# Side-chain preferences of a nanobody against a bacterial DUF1330 protein

The nanobody covers a largely helical surface of a bacterial DUF1330 domain-containing protein and reaches onto neighbouring strands. This surface mixes aliphatic and aromatic side chains with amides and a few charges. All structures and changes in binding described here come from computation, not experiment.

Target sequence: MRYKSNNLNLKKMDNQEKSTESAQVTKPAYIMVQMKVNSLEELNQRYAQFAIPILMKHGGQMIAGTPAPNVKEGEWDGNWAAVLQFPSMEAAEGWYNSEEYQPYKNLRINELQSEAGRVVIIPGM

Starting nanobody: QLQLVESGGGLVQPGGSLRLSCEASGFISGKTVNGWYRQAPGKQRELVAFIPKKGTTGYADSVKGRFTISRDNAKNTVYLQMNSLRPEDTAIYYCAKLVLRLDESRFELIMYWGKGTPVTVSS

Predicted structure:
């Protein structure tokens, strides 16, 4: 995944950097995604262009993503894997359960995935 | 190179209105989503509104019902109509374009930003 900005201070990590290793009040959270979709182009067209701005509204960012996961252990033939970072568990839950995200979540699950995927929320340390 | 230029910012009294404009020039391929972000002094930049090429617009909760994002494709321009302005809307407003490319061979997520236009709502 590449994330570029022409004048955003992306080289400086935001509040998450400042909160690590110092026993901060709020710890980051991560969403790990592993799925198999019928068409990556259709995922982009019908889902990602909407889901990503909603994710950003909730303070999230995609920090890793690939259409070609390099499986090291186990048997899995999916074609999309990603890691999303949020400033807190509350923000991650807020996004996933938000009213504005539900139509896109349902579209992804019911029409764009060829099988059940794995989407898990992990509290950061 | 893609260039985004904001205009329409300024000083306004509480309860007033402004319309921001973002004119895009240059070429960009891929799926794109236009948006407006803002950054108040000492705060993180936050999403205000977004508009995909097709589909539903979205808004931050703090501006719903007061702000409207729209697009004129013929002019390659995106607008933010800001009504019922409040002092907490004071910020530098940035036009943005999210470019998303995803297929079997690549994933690219690129955010392009304008230079920003200041908006001050003073009592």
């Amino acid at each position: 995944m590449r994330y570029k900005s022409n004048n955003l201070n992306l080289k400086k990590m935001d509040n998450q950097e400042k909160s690590t290793e110092s026993a901060q009040v709020t710890k980051p959270a991560y969403i790990m995604v592993q799925m198999k979709v019928n068409s990556l182009e259709e995922l982009n067209q019908r889902y990602a262009q909407f889901a990503i701005p909603i994710l950003m509204k909730h303070g999230g960012q995609m920090i890793a993503g690939t259409p070609a996961p390099n499986v090291k252990e186990g048997e899995w033939d999916g074609n999309w894997a990603a890691v999303l970072q949020f400033p807190s568990m509350e923000a991650a839950e807020g996004w996933y359960n938000s009213e504005e995200y539900q139509p896109y979540k349902n579209l992804r699950i019911n029409e764009l995935q060829s099988e059940a995927g794995r989407v898990v929320i992990i509290p950061g340390m | 190179q893609l260039q985004l230029v904001e205009s329409g910012g300024g000083l306004v009294q509480p309860g007033g209105s402004l319309r921001l404009s973002c004119e895009a020039s240059g070429f960009i391929s891929g799926k794109t989503v236009n948006g407006w972000y803002r950054q108040a002094p000492g705060k993180q930049r936050e999403l205000v509104a977004f508009i995909p090429k097709k589909g539903t617009t979205g808004y931050a909760d703090s501006v719903k019902g007061r702000f409207t994002i729209s697009r004129d494709n013929a002019k390659n321009t995106v607008y933010l109509q800001m009504n019922s302005l409040r002092p907490e809307d004071t910020a530098i407003y940035y036009c943005a374009k999210l470019v998303l490319r995803l297929d079997e061979s690549r994933f690219e997520l690129i955010m392009y930003w304008g230079k920003g236009t200041p908006v001050t709502v003073s009592s």

Residues are numbered sequentially along each chain, not by an antibody scheme. Each step makes one mutation in the reference, the best design so far, which is initially the starting nanobody.

## Step 1: Leu102→Asn

Leu102, in the nanobody's CDR3, lies against target Leu40, Leu43, Asn44 and Trp80. With asparagine here, predicted affinity decreases sharply, and leucine is kept. No reliable binding arrangement emerges, probably because a polar amide is costly to bury among mostly hydrophobic neighbours.

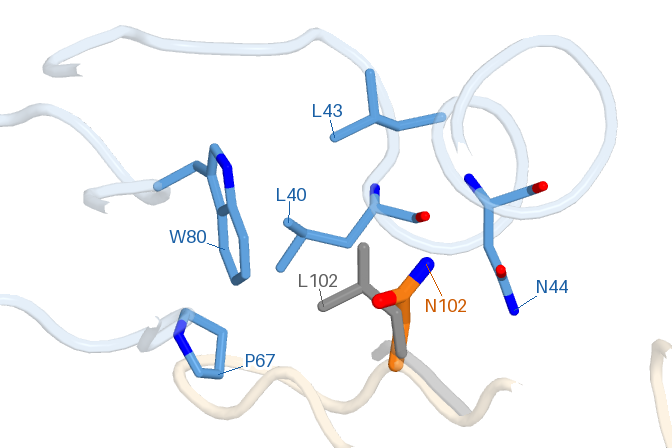
Leu102→Asn overlaid on the reference pose, with the old side chain gray, the new one orange, and target Leu40, Leu43, Asn44, Pro67 and Trp80 blue. Throughout, dashed lines are the polar contacts of just the one model drawn; the text follows the consensus of the predictions, so the two can differ.

## Step 2: Met111→Tyr

Tyrosine replaces CDR3 Met111, which rests on target Met56. Predicted affinity decreases, so the reference stands. Tyr111 finds no stable partner, and the salt bridge between nanobody Asp61 and target Lys57 disappears. A rigid ring may fit poorly where flexible methionine can adapt.

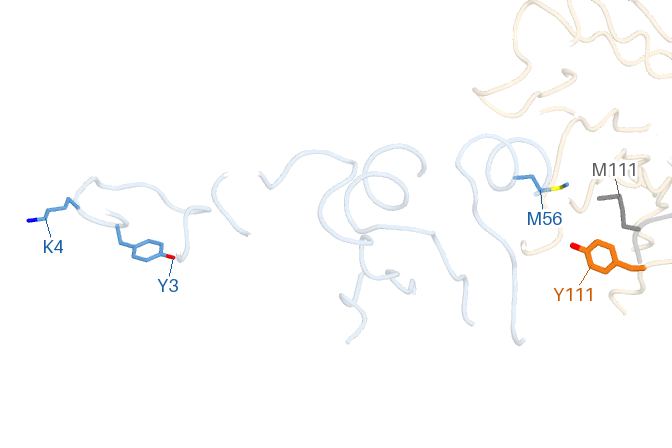
Met111→Tyr with target Tyr3, Lys4 and Met56.

## Step 3: Asp103→Trp

Asp103 of CDR3 touches target Glu41, bringing two negative charges together. Tryptophan causes a large decrease in predicted affinity and is not retained. The complex cannot be modelled with confidence. Any relief of repulsion is presumably outweighed by the ring's bulk or the loss of aspartate.

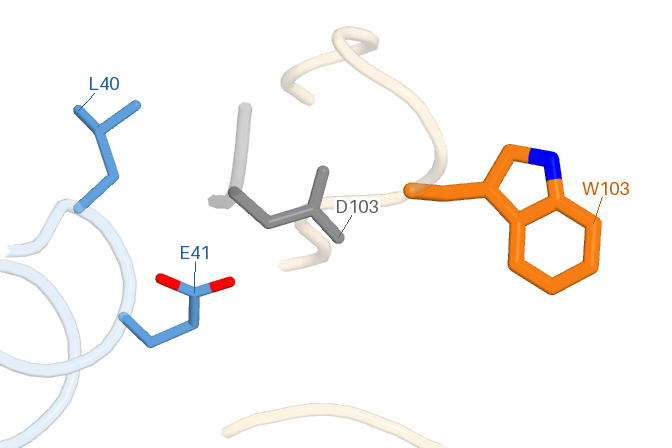
Asp103→Trp overlaid on the reference pose, beside target Leu40 and Glu41.

## Step 4: Asp103→Tyr

The same aspartate, next to target Glu41, becomes tyrosine. Predicted affinity again decreases steeply, and Asp103 stays. The nanobody's placement is once more uncertain. This position may exclude large rings, or aspartate may support the loop's shape; the two variants cannot separate these explanations.

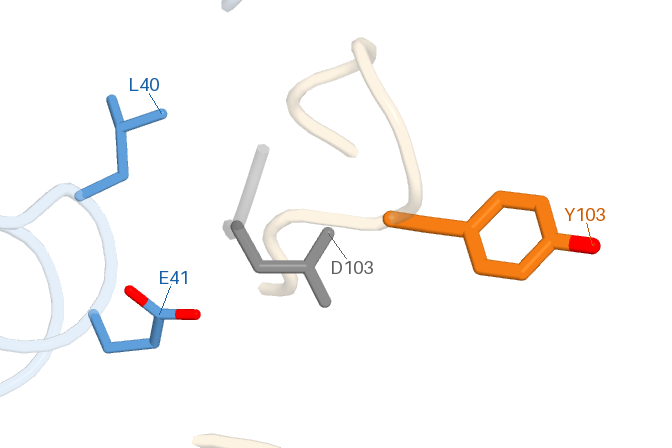
Asp103→Tyr overlaid on the reference pose, beside target Leu40 and Glu41.

## Step 5: Phe107→Asp

CDR3 Phe107 covers Met62, Gly65 and Trp80 on the target's strands. Changing it to aspartate greatly decreases predicted affinity, leaving the reference as it is. No dependable pose is found, consistent with trading a broad nonpolar contact for a charge that is hard to strip of water.

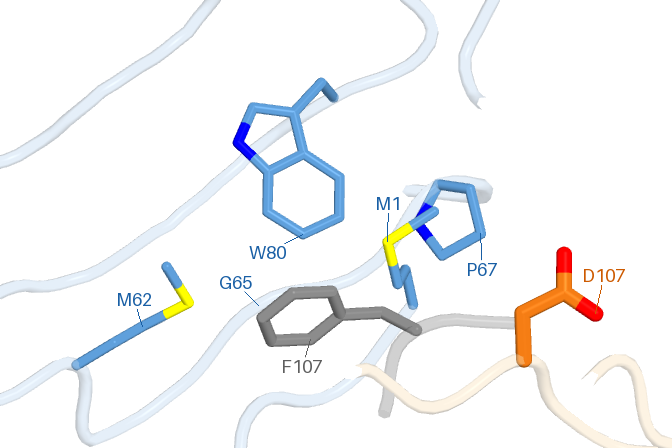
Phe107→Asp with target Met1, Met62, Gly65, Pro67 and Trp80.

## Step 6: Leu100→Ile

Leu100 in CDR3 contacts target Asn44, Ala48 and Ile52 and forms a backbone hydrogen bond to Asn44. With isoleucine, predicted affinity increases greatly, and this variant becomes the reference.

Ile100 keeps the hydrogen bond and the packing against Asn44 and Ala48, but meets target Gln49 in place of Ile52. Nanobody Leu98 also gains contact with target Met56. Isoleucine branches nearer the backbone than leucine, which may steady the loop and seat it better on the helix while keeping the position hydrophobic.

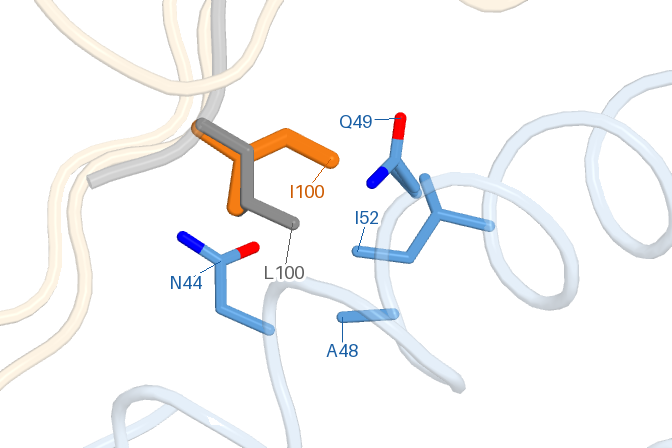
Leu100→Ile with target Asn44, Ala48, Gln49 and Ile52.

## Step 7: Ser105→Phe

Phenylalanine replaces CDR3 Ser105, which only grazes target Pro67. Predicted affinity is essentially unchanged, and serine remains. The ring makes the same marginal contact, suggesting that little of its added surface is buried.

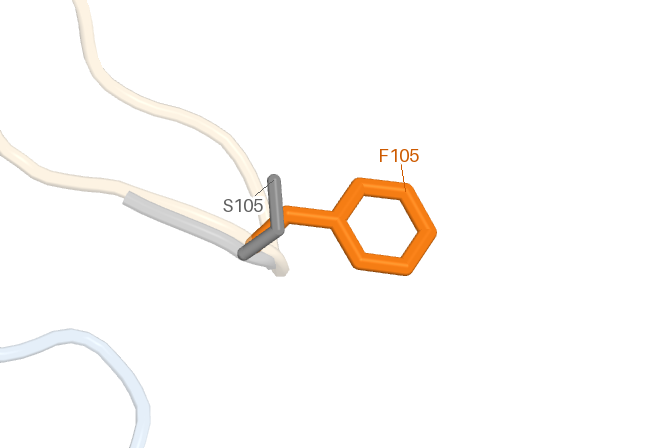
Ser105→Phe, with no target residue near enough to be drawn.

## Step 8: Val33→His

Val33 of CDR1 sits against target Gln49 and Pro53. Histidine decreases predicted affinity substantially and is not carried forward.

His33 still touches Pro53 and forms a hydrogen bond to Gln49. Nanobody Lys54 reaches target Phe50, while Ile100 adds a backbone hydrogen bond to target Gln49 and contact with Ile52. However, nanobody Lys31 leaves target Asn44 and Gln45, and nanobody Phe50 leaves target Ile54. Accommodating the larger, polar ring seems to cost more than the new bonds return.

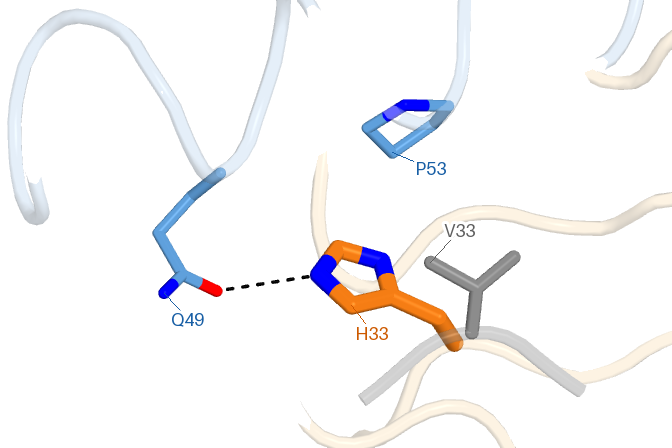
Val33→His with target Gln49 and Pro53, the reference nanobody overlaid on the new pose.

## Step 9: Arg106→Trp

CDR3 Arg106, in glancing contact with target Pro67, becomes tryptophan. A decrease in predicted affinity follows, so arginine is kept. Trp106 hardly engages Pro67 either, and nanobody Leu102 loses contact with target Leu43. The cost may be indirect, passed along the loop to its hydrophobic anchor.

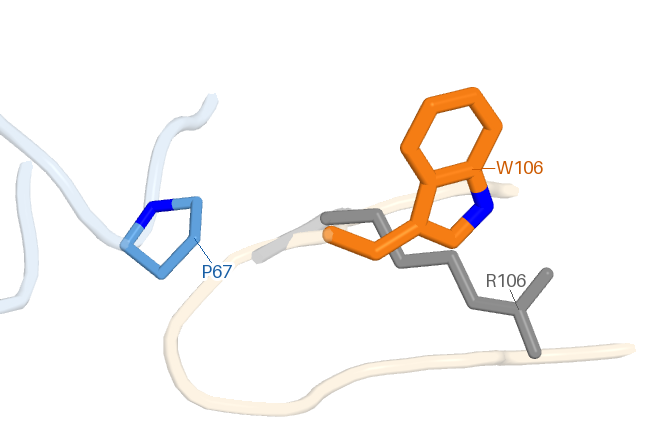
Arg106→Trp with target Pro67.

## Step 10: Ser105→Thr

Ser105, at the fringe of the interface near target Pro67, now becomes threonine. Predicted affinity holds about level, and the reference is unchanged. Threonine also just brushes Pro67. Similar results for a small and a large replacement suggest that this side chain contributes little.

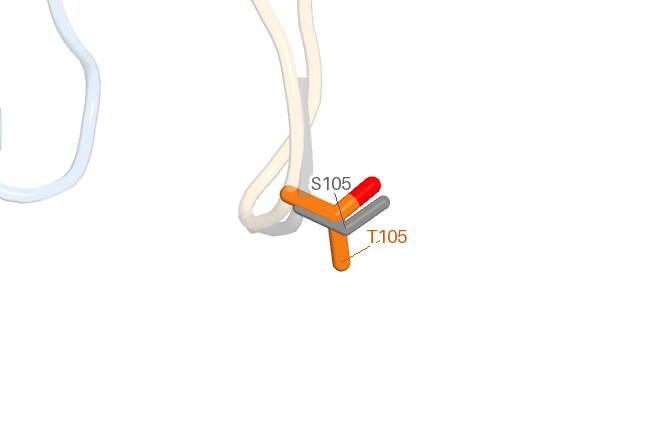
Ser105→Thr, with no target residue within drawing range.

## Step 11: Val33→Asn

Asparagine takes the place of Val33, which contacts target Gln49 and Pro53. Predicted affinity decreases strongly, and valine stays.

The pose shifts, with Asn33 touching only Pro53. Nanobody Lys53 hydrogen-bonds to target Gln49, nanobody Lys54 meets target Phe50, and target Lys57 exchanges nanobody Leu47 for nanobody Phe50. As with histidine, Lys31 separates from target Asn44 and Gln45. Both results suggest that a compact nonpolar residue here helps position CDR1.

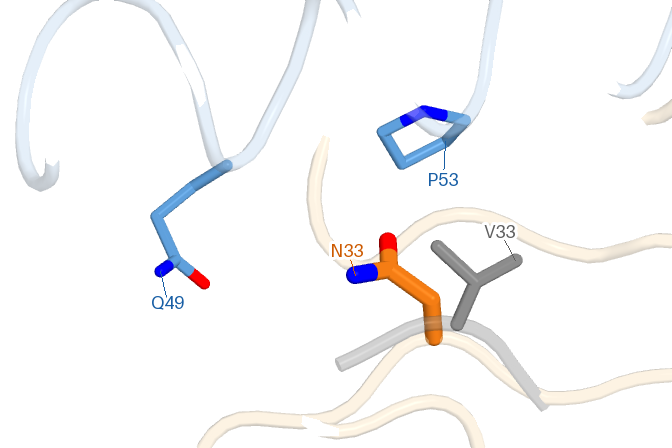
Val33→Asn with target Gln49 and Pro53, the reference nanobody overlaid on the new pose.

## Step 12: Ile100→Asp

Ile100 lies against target Asn44, Ala48 and Gln49, with a backbone hydrogen bond to Asn44. Aspartate brings a steep decrease in predicted affinity, so isoleucine is retained. The variant has no well-defined binding mode. Although its backbone could form the same bond, a carboxylate probably cannot replace the nonpolar packing.

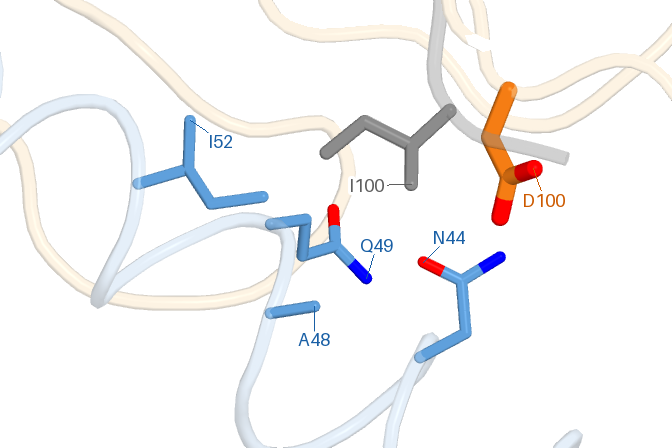
Ile100→Asp overlaid on the reference pose, with target Asn44, Ala48, Gln49 and Ile52.

## Step 13: Lys31→Val

Lys31 of CDR1 rests on target Asn44 and Gln45. When it becomes valine, predicted affinity increases, and the mutation joins Ile100 in the reference. Val31 preserves both contacts and adds target Gln49. A short, branched side chain may fit this stretch of helix more snugly than lysine and give up less freedom on binding.

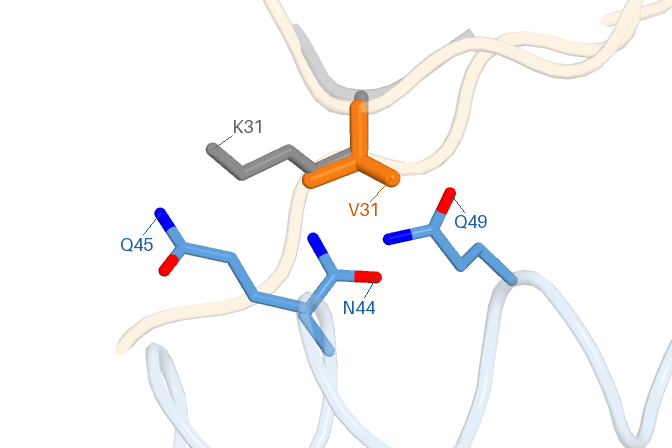
Lys31→Val with target Asn44, Gln45 and Gln49.

## Step 14: Thr56→Val

Valine replaces CDR2 Thr56, which skims target Phe50 and Tyr104. There is no appreciable change in predicted affinity, and threonine is kept. Val56 touches the same pair just as lightly, so swapping a hydroxyl for a methyl group probably matters little at this edge.

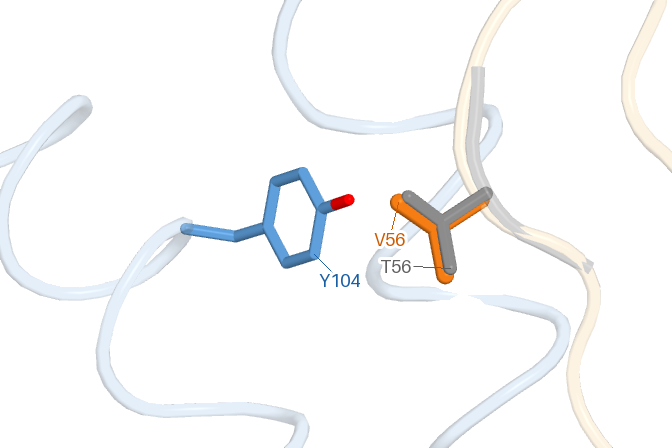
Thr56→Val with target Tyr104, the reference nanobody overlaid on the new pose.

## Step 15: Thr32→Leu

CDR1 Thr32 scarcely reaches target Gln49. Leucine decreases predicted affinity and is not adopted.

Leu32 packs against target Gln49, Ile52 and Pro53 in a shifted pose. Nanobody Val33 gains target Met56, and nanobody Phe50 gains target Met56 and Lys57, but Val31 loses all of its contacts. The longer side chain appears to win its packing by displacing a useful neighbour.

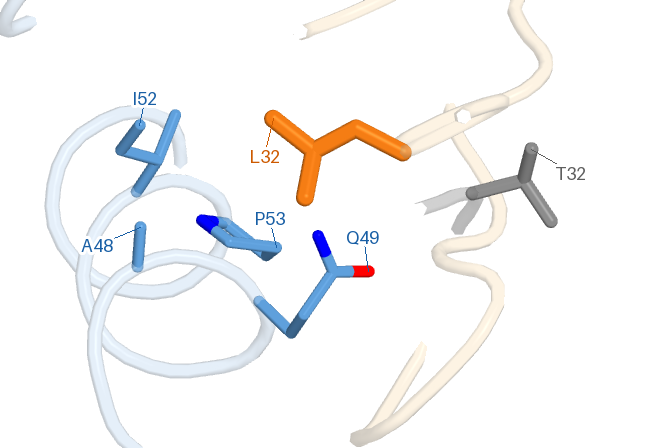
Thr32→Leu with target Ala48, Gln49, Ile52 and Pro53.

## The resulting design

The best design carries Leu100→Ile and Lys31→Val. Its predicted affinity is far higher than that of the starting nanobody, and its interface is modelled with confidence.

Final sequence: QLQLVESGGGLVQPGGSLRLSCEASGFISGVTVNGWYRQAPGKQRELVAFIPKKGTTGYADSVKGRFTISRDNAKNTVYLQMNSLRPEDTAIYYCAKLVIRLDESRFELIMYWGKGTPVTVSS

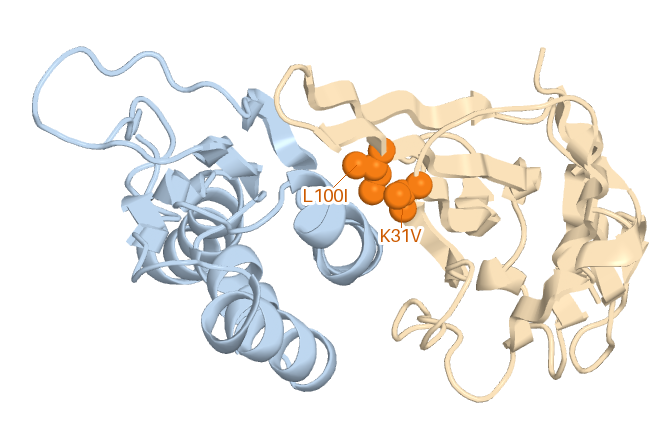
The final complex, with the target pale blue, the nanobody pale orange, and the Val31 and Ile100 side chains as orange spheres.

## What this target wants from a binder

The predictions favor well-fitted hydrophobic side chains in CDR3: isoleucine at 100 against target Asn44, Ala48 and Gln49, leucine at 102 against Leu40, Leu43 and Trp80, phenylalanine at 107 over Met62, Gly65 and Trp80, and methionine at 111 on Met56. In CDR1, they favor compact valines at 31 and 33, along the target's helical surface from Asn44 to Pro53.

Other modelled contacts are not tested by mutation. Nanobody Phe50, Pro52, Leu98 and Leu109 extend the nonpolar packing, while Leu47, Tyr59 and Asp61 engage target Lys57 through packing, a backbone hydrogen bond and a salt bridge, respectively.

On the nanobody, the predictions argue against aspartate at 100 or 107, asparagine at 102, polar replacements at 33, leucine at 32, and the large aromatics tried at 103, 106 and 111. Asp103 is preferred to either aromatic despite its proximity to target Glu41. Peripheral positions 56 and 105 tolerate the changes tried without benefit. New contacts alone do not ensure higher predicted affinity, especially when they come at the expense of those made by position 31.